A nanobody against a bacterial pterin dehydratase, mutation by mutation

The surface covered by this binder is a mixed one: a strand carrying both basic and greasy side chains, an acidic stretch of helix, and two loops, one of them at the very end of the chain. It belongs to 4a-hydroxytetrahydrobiopterin dehydratase from a member of the Planctomycetota, an enzyme that helps recycle a pterin cofactor. The binder is a nanobody, a single antibody domain that reaches its target mainly through three loops, CDR1, CDR2 and CDR3. Residues in both chains are numbered sequentially from the first one shown.

Target sequence: MTERKRCKPCEGGVPKLTPAEAVEQGKETPLWEIDDESLAITRTFKCNRFTDAVELINKIAEIAEDQGHHPDLHLTGYRNLKVLLTTHAISGLSENDFIVAGDIDRVCGS

Starting nanobody sequence: DVQLQASGGGSVQAGGSLRLSCVASQNIFSKYTGGWYRQVPGSQRERVALIGSKFEEYAGSVEGRFTISRDNAKNSIYLQMNNLKPEDSAVYYCRAYNDDDYWGQGTQVTVSS

The predicted pose of the binder on its target:
């Protein structure tokens, strides 16, 4: 297992990833969909039960607090969880989005 | 040194059903996201379904027709495919993903009209 990557503060004025860079980064998080403009990545979970969705939200919250980088969480239809990652300071994707996506993927298989 | 073995492919008429199985050589599906993918010659592999301990996900084109399941005691995941259509014809691959990424050898599904 490779060493877990750490998010770094992302200040405004730093360029967002280009579409080509986002695709390259996305190879490490193949379960996440890059949006048409390469400004966000998403993953949607159809959880088994409402409490499973809430539990996954809590696991994601722990990751986000630990990394200092937070996704949008959309729980609808009692068990459909959409997780959206973007870097608001640069209005686009940064390496941090993919780091958090990878951390989420690691907790989801178990 | 994990090996995945997919089986259960075959030929079926449109509207028919098939069940695919994927057996891992080690107990990994309790820790890894399991998945089924398919590939038509000349195209990239496309995701069909994913399964974890708390979720199942499906491609829109198979939603309502296909069901992924897992049996951790047998180190296996399955894909039940109902109401098959000719466009479902492809080589189907199973996958186990975490930090490591394991793929099985494919099993051919052919749906005739």
């Amino acid at each position: 297992m490779t060493e877990r990557k750490r998010c770094k503060p992302c200040e405004g004025g730093v360029p967002k990833l280009t579409p080509a860079e986002a695709v390259e980064q996305g190879k490490e998080t193949p379960l996440w969909e890059i949006d048409d403009e390469s400004l966000a990545i998403t993953r949607t979970f159809k959880c088994n039960r409402f409490t499973d969705a809430v539990e996954l939200i809590n696991k994601i919250a722990e990751i986000a607090e630990d990394q200092g980088h937070h996704p949008d969480l959309h729980l609808t239809g009692y068990r459909n969880l959409k997780v959206l990652l973007t870097t608001h300071a640069i209005s686009g994707l940064s390496e941090n989005d993919f780091i958090v996506a990878g951390d989420i993927d690691r907790v989801c298989g178990s | 040194d994990v090996q995945l073995q997919a089986s259960g492919g075959g030929s079926v008429q449109a509207g028919g059903s098939l069940r695919l199985s994927c057996v891992a050589s080690q107990n990994i599906f309790s820790k890894y996201t399991g998945g089924w993918y398919r590939q038509v010659p000349g195209s990239q592999r496309e995701r069909v379904a994913l399964i974890g301990s708390k979720f199942e996900e499906y491609a829109g084109s198979v939603e309502g027709r296909f069901t992924i399941s897992r049996d951790n005691a047998k180190n296996s995941i399955y894909l039940q495919m109902n109401n098959l259509k000719p466009e479902d014809s492809a080589v189907y691959y199973c996958r186990a993903y975490n930090d490591d990424d394991y793929w099985g050898q494919g099993t051919q599904v052919t749906v005739s009209s």

All structures and binding effects described here are computed, presumably sensible guesses from a structure prediction model, and none has been measured.

In the starting model, CDR2 does much of the work. The binder's Lys54 pairs with the target's acidic Asp52 and Glu55, its Phe55 rests against the target's Phe45 and Cys108, and its Ser53 hydrogen-bonds to the backbone of the target's Ser110. From CDR1, Thr33 sits against the target's Leu31. From CDR3, Tyr97 reaches the target's Glu28, Pro30, Leu31 and Asp105, while Asp99 forms a salt bridge with the target's Arg106. Each variant below changes one residue of the parent sequence, meaning the best design so far.

The first variant carries Y32D in CDR1. Tyr32 makes only light contact with the target's Gly109. If the binder is given Y32D, it will likely bind the target worse, so the parent sequence stays as it is. The model finds no dependable placement for Asp32, so its contacts cannot be read. A plausible reason is that a broad aromatic ring gives way to a small charged group.

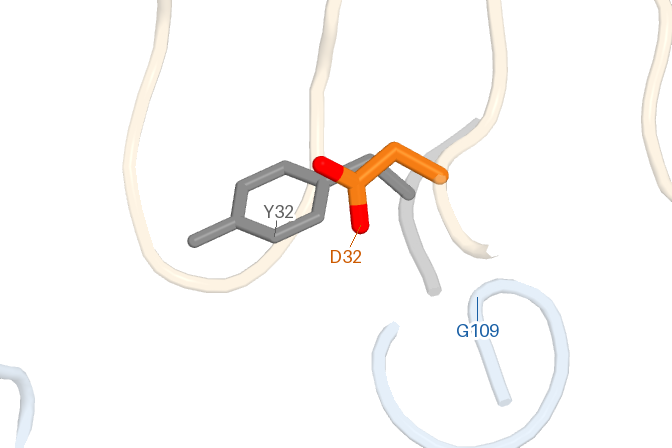
Y32D on the binder near the target's Gly109, with the old side chain in gray, the new one in orange and the target's residue in blue. Here and below, any dashes link polar atoms that lie close in one sampled model; the discussion ignores those that don't recur across predictions.

Next comes S53D in CDR2, at the serine whose side chain hydrogen-bonds to the backbone of the target's Ser110. Seemingly, the S53D variant's affinity for the target is lower than that of the parent sequence, which again stands. Asp53 has no trustworthy position in the model. The likely problem is a negative charge where a small, neutral side chain was accommodated.

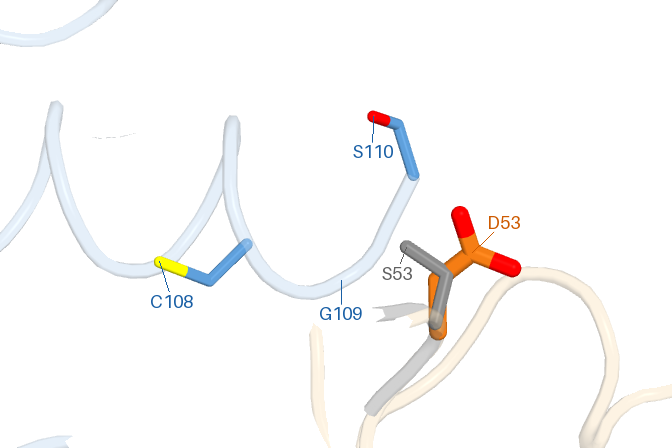
S53D on the binder, beside Cys108, Gly109 and Ser110 of the target.

Y97G strips a whole side chain from CDR3. Tyr97 hydrogen-bonds to the backbone of the target's Glu28 and lies against Pro30, Leu31 and Asp105. The Y97G variant's affinity for the target is estimated to be far lower than that of the parent sequence, and the mutation is dropped. The new interface is not reliably modelled, but glycine has no side chain with which to replace the tyrosine's contacts, which probably accounts for much of the loss.

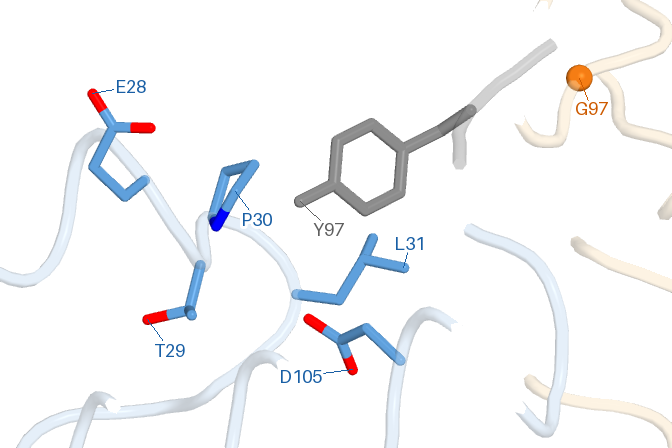
Y97G on the binder, with Glu28, Thr29, Pro30, Leu31 and Asp105 of the target.

F55S changes the aromatic residue of CDR2 that nestles against the target's Phe45 and Cys108. With F55S on the binder, predicted binding is sharply down against the parent sequence, which keeps its Phe55. No firm pose emerges for the variant. Serine is small and polar, so it presumably cannot cover the greasy surface that phenylalanine did.

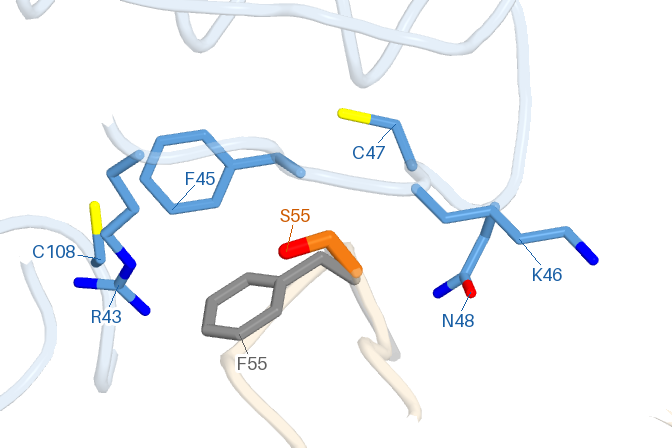
F55S on the binder, laid onto the earlier design's pose, around Arg43, Phe45, Lys46, Cys47, Asn48 and Cys108 of the target.

T33E turns to CDR1, where Thr33 sits against the target's Leu31. If the binder is given T33E, it will likely bind the target much worse, and the parent sequence is unchanged. The model cannot place Glu33 with any certainty. The probable difficulty is a longer, charged side chain in a spot that held a short, neutral one.

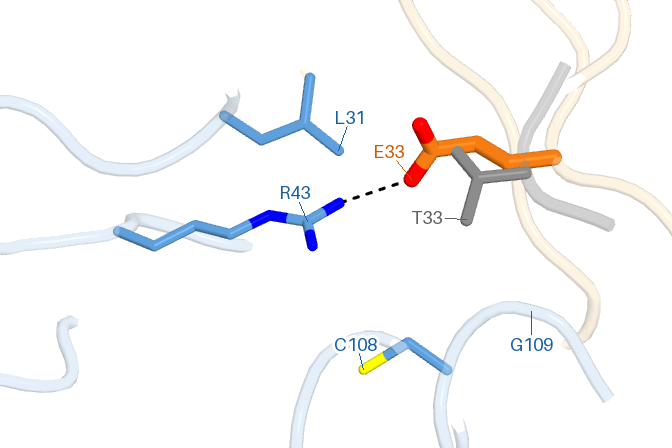
T33E on the binder, near Leu31, Arg43, Cys108 and Gly109 of the target.

F29H is also in CDR1, at a residue that only grazes the target's Gly109. Seemingly, the F29H variant's affinity for the target is much lower than that of the parent sequence, so Phe29 remains. With so little contact to lose and no reliable pose for the variant, the interface does not explain the size of the drop. Phe29 may matter more for the shape of its own loop than for touching the target.

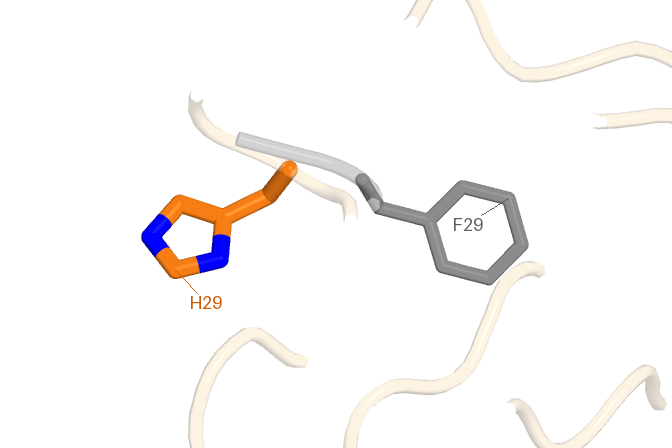
F29H on the binder, with no target residue close enough to be drawn.

F55W returns to the CDR2 aromatic, still a phenylalanine against the target's Phe45 and Cys108. The F55W variant's affinity for the target is estimated to be higher than that of the parent sequence, and the mutation is carried forward. Trp55 now lies against the target's Arg43, Phe45 and Cys47, while Tyr97 gives up its hydrogen bond to Glu28 and its contact with Asp105. The larger aromatic surface seems to more than repay that cost.

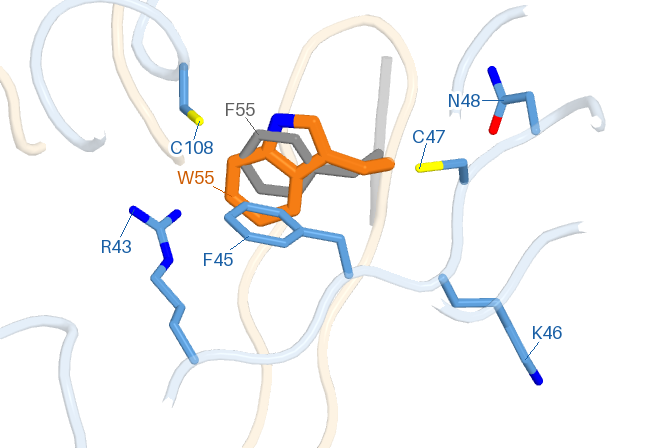
F55W on the binder, with Arg43, Phe45, Lys46, Cys47, Asn48 and Cys108 of the target.

With Trp55 in the parent sequence, E56Q alters the next residue along. Glu56 meets the target's Lys46 through a hydrogen bond between the two backbones. With E56Q on the binder, predicted binding is down against the parent sequence, and Glu56 is kept. The new pose is too uncertain to interpret. Since glutamine could in principle keep a backbone bond, the lost negative charge near a lysine is a possible cause, though not one the contacts prove.

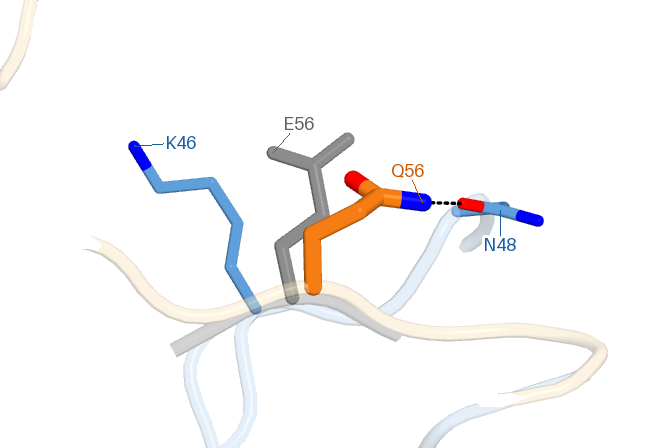
E56Q on the binder, beside Lys46 and Asn48 of the target.

S30N lengthens a polar side chain in CDR1, where Ser30 brushes the target's Ser110. If the binder is given S30N, it will likely bind the target about as well as before, and the parent sequence keeps its serine. Asn30 makes similarly faint contact with Gly109 and Ser110. One polar residue replaces another at the margin of the interface, so little is expected to change.

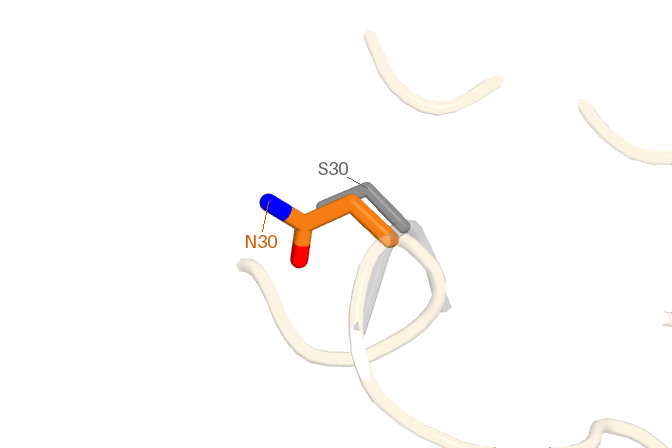
S30N on the binder, with no target residue close enough to be drawn.

D99G removes a charged side chain from CDR3. In the current parent sequence Asp99 touches the target's Met1 and Arg106 only lightly, without the salt bridge seen in the starting model. Seemingly, the D99G variant's affinity for the target is higher than that of the parent sequence, so Gly99 is carried forward. Gly99 itself has no steady contact with the target. Elsewhere, Ser53 gains a backbone-to-backbone hydrogen bond with Gly109 and contact with Ser110, and Trp55 now reaches Cys108. Those gains may account for the improvement, but the model does not show how the glycine brings them about.

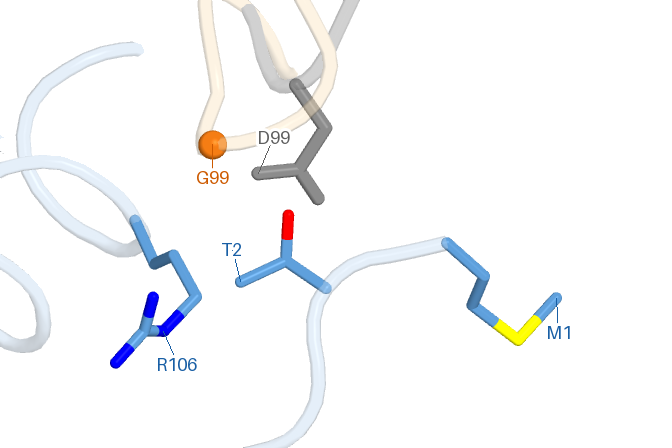
D99G on the binder, near Met1, Thr2 and Arg106 of the target.

The parent sequence now holds Trp55 and Gly99, and E57Q changes the CDR2 residue that follows Glu56. Glu57 makes slight contact with the target's Thr44. The E57Q variant's affinity for the target is estimated to be far lower than that of the parent sequence, and Glu57 stays. Yet Gln57 gains hydrogen bonds to Arg43 and to the backbone of Leu31, along with contact with Thr44, and the binder's Arg47 pairs with the target's Glu33. Against this, Ser53 loses its bond to Gly109, Lys54 its salt bridge with Asp52, and Trp55 a hydrogen bond to the backbone of Cys108. The new bonds apparently do not make up for these losses.

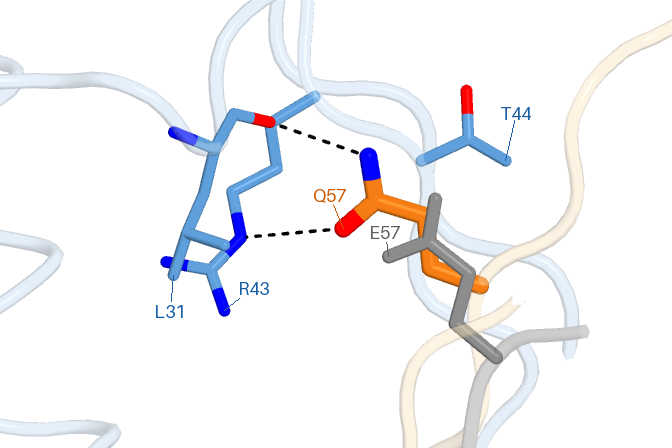
E57Q on the binder, with Leu31, Arg43 and Thr44 of the target.

N98E places a negative charge in CDR3, where Asn98 lies against the target's Arg106. With N98E on the binder, predicted binding is far down against the parent sequence, and the asparagine is retained. Opposite charges might be expected to attract here, but the model gives no secure pose for Glu98, and the contacts leave the result unexplained.

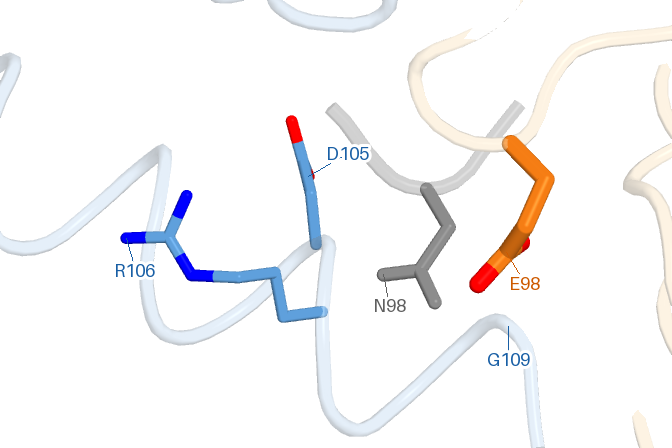
N98E on the binder, around Asp105, Arg106 and Gly109 of the target.

T33N revisits CDR1. In the current parent sequence Thr33 only skims the target's Leu31, Arg43, Cys108 and Gly109. If the binder is given T33N, it will likely bind the target better, and Asn33 joins the parent sequence. Its side chain hydrogen-bonds to the backbone of Cys108 and Gly109. The whole pose shifts: Glu57 now forms a salt bridge with Arg43 and Tyr97 meets Ser110, while Ser53 loses its contacts with Gly109 and Ser110. A neutral side chain able to hydrogen-bond seems to suit this stretch of backbone.

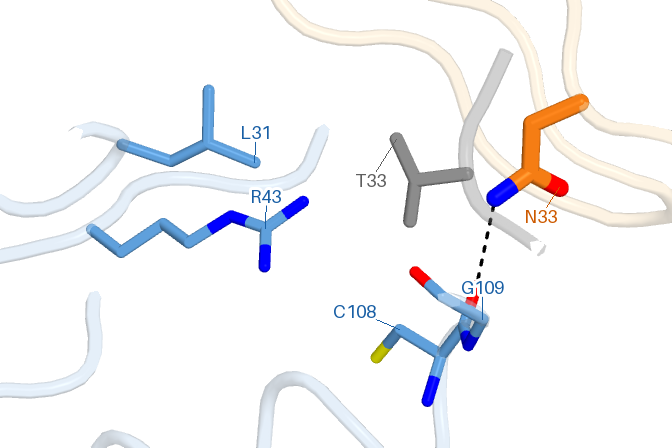
T33N on the binder, with Leu31, Arg43, Cys108 and Gly109 of the target.

S53V follows, at a serine that after the shift only lightly touches the target's Asn48. Seemingly, the S53V variant's affinity for the target is much lower than that of the parent sequence, and Ser53 is kept. Val53 does form a hydrogen bond to Asn48 through its own backbone, but Tyr97 loses its contact with Ser110. Exchanging a polar side chain for a greasy one may be part of the trouble, though these contacts alone hardly explain so large a drop.

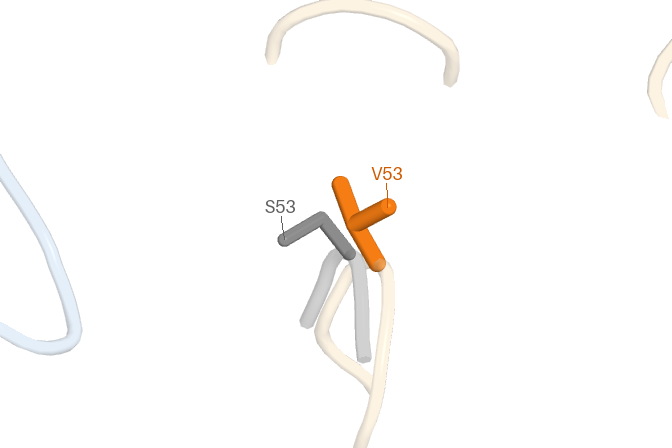
S53V on the binder, with no target residue close enough to be drawn.

N33I puts a greasy side chain where Asn33 hydrogen-bonds to the backbone of the target's Cys108 and Gly109. The N33I variant's affinity for the target is estimated to be lower than that of the parent sequence, so Asn33 remains. Ile33 rests against Leu31 and Cys108 instead. The pose moves again: Ser53 recovers its contacts with Ser110, but Glu57 and Tyr97 lose contact with Arg43 and Ser110 respectively, and the binder's Arg47 comes close to the like-charged Arg43. Isoleucine's side chain cannot form the hydrogen bonds that asparagine made, which is the simplest reading of the loss.

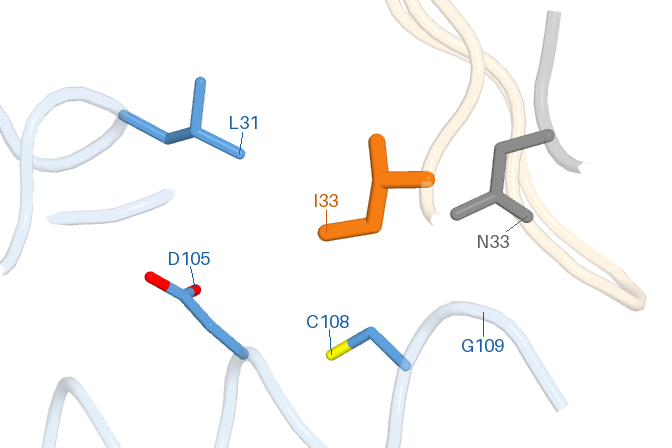
N33I on the binder, near Leu31, Asp105, Cys108 and Gly109 of the target.

K54H changes the CDR2 lysine that lies against the target's Asp52, forms a salt bridge with Glu55 and shares a backbone-to-backbone hydrogen bond with Asn48. With K54H on the binder, predicted binding is well down against the parent sequence, which keeps Lys54. The variant has no well-defined pose. Histidine is shorter and usually mostly uncharged, so it is probably a poor stand-in beside two acidic residues.

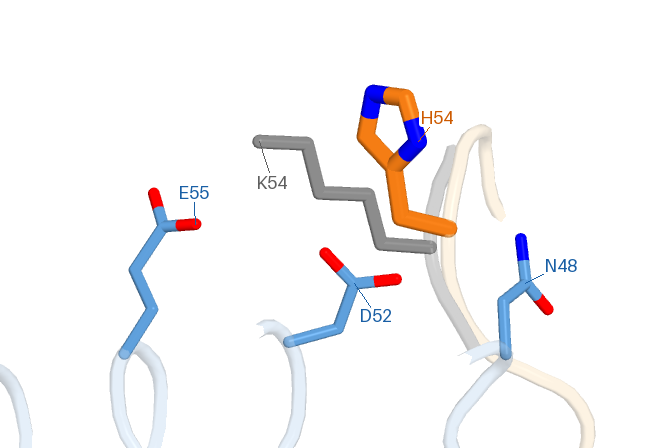
K54H on the binder, laid onto the earlier design's pose, with Asn48, Asp52 and Glu55 of the target.

The best design overall is therefore the starting nanobody with T33N, F55W and D99G, and its predicted affinity is far higher than that of the start. The model is only moderately confident in its interface.

Final nanobody sequence: DVQLQASGGGSVQAGGSLRLSCVASQNIFSKYNGGWYRQVPGSQRERVALIGSKWEEYAGSVEGRFTISRDNAKNSIYLQMNNLKPEDSAVYYCRAYNGDDYWGQGTQVTVSS

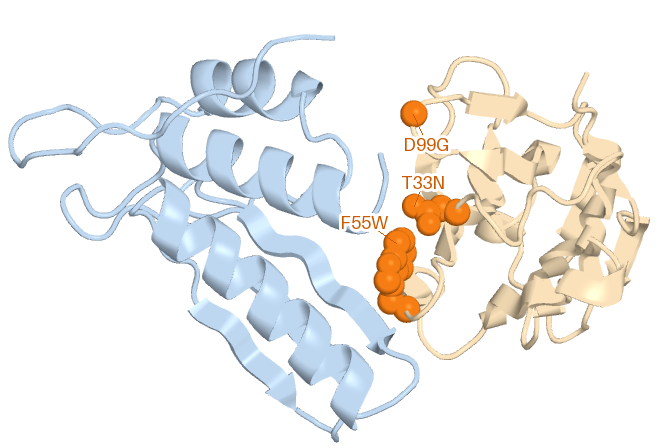
The whole final complex, with the target in pale blue, the binder in pale orange and the side chains that differ from the start shown as orange spheres.

What this target wants, according to the predictions, is a CDR2 that matches its mixed surface. Position 55 favors a large aromatic residue over the target's Phe45, Cys47 and Cys108: tryptophan is preferred to phenylalanine, and serine is strongly disfavored. Position 54 favors a long, positively charged lysine facing Asp52 and Glu55. Glutamate is preferred to glutamine at positions 56 and 57, most understandably at 57, where it can pair with Arg43. Position 53 favors serine, with both a charged and a greasy replacement predicted to hurt.

In CDR1, position 33 favors asparagine, whose neutral, polar side chain can bond to the backbone of Cys108 and Gly109. Threonine and isoleucine both rank below it in the predictions, and glutamate is the one most clearly to avoid. Phe29 and Tyr32 are best left aromatic on this evidence, even though they hardly touch the target, whereas position 30 tolerates either serine or asparagine.

In CDR3, the predictions favor keeping Tyr97, though only its replacement by glycine was examined. They also favor glycine over aspartate at position 99 and disfavor glutamate at position 98, so negative charge near Arg106 is not a dependable route to better predicted binding here. Why those two positions behave this way remains open. The broader lesson is to match charge, size and polarity to each patch of the target, and to check the whole interface after every mutation, because a new contact in one place can come with losses in another.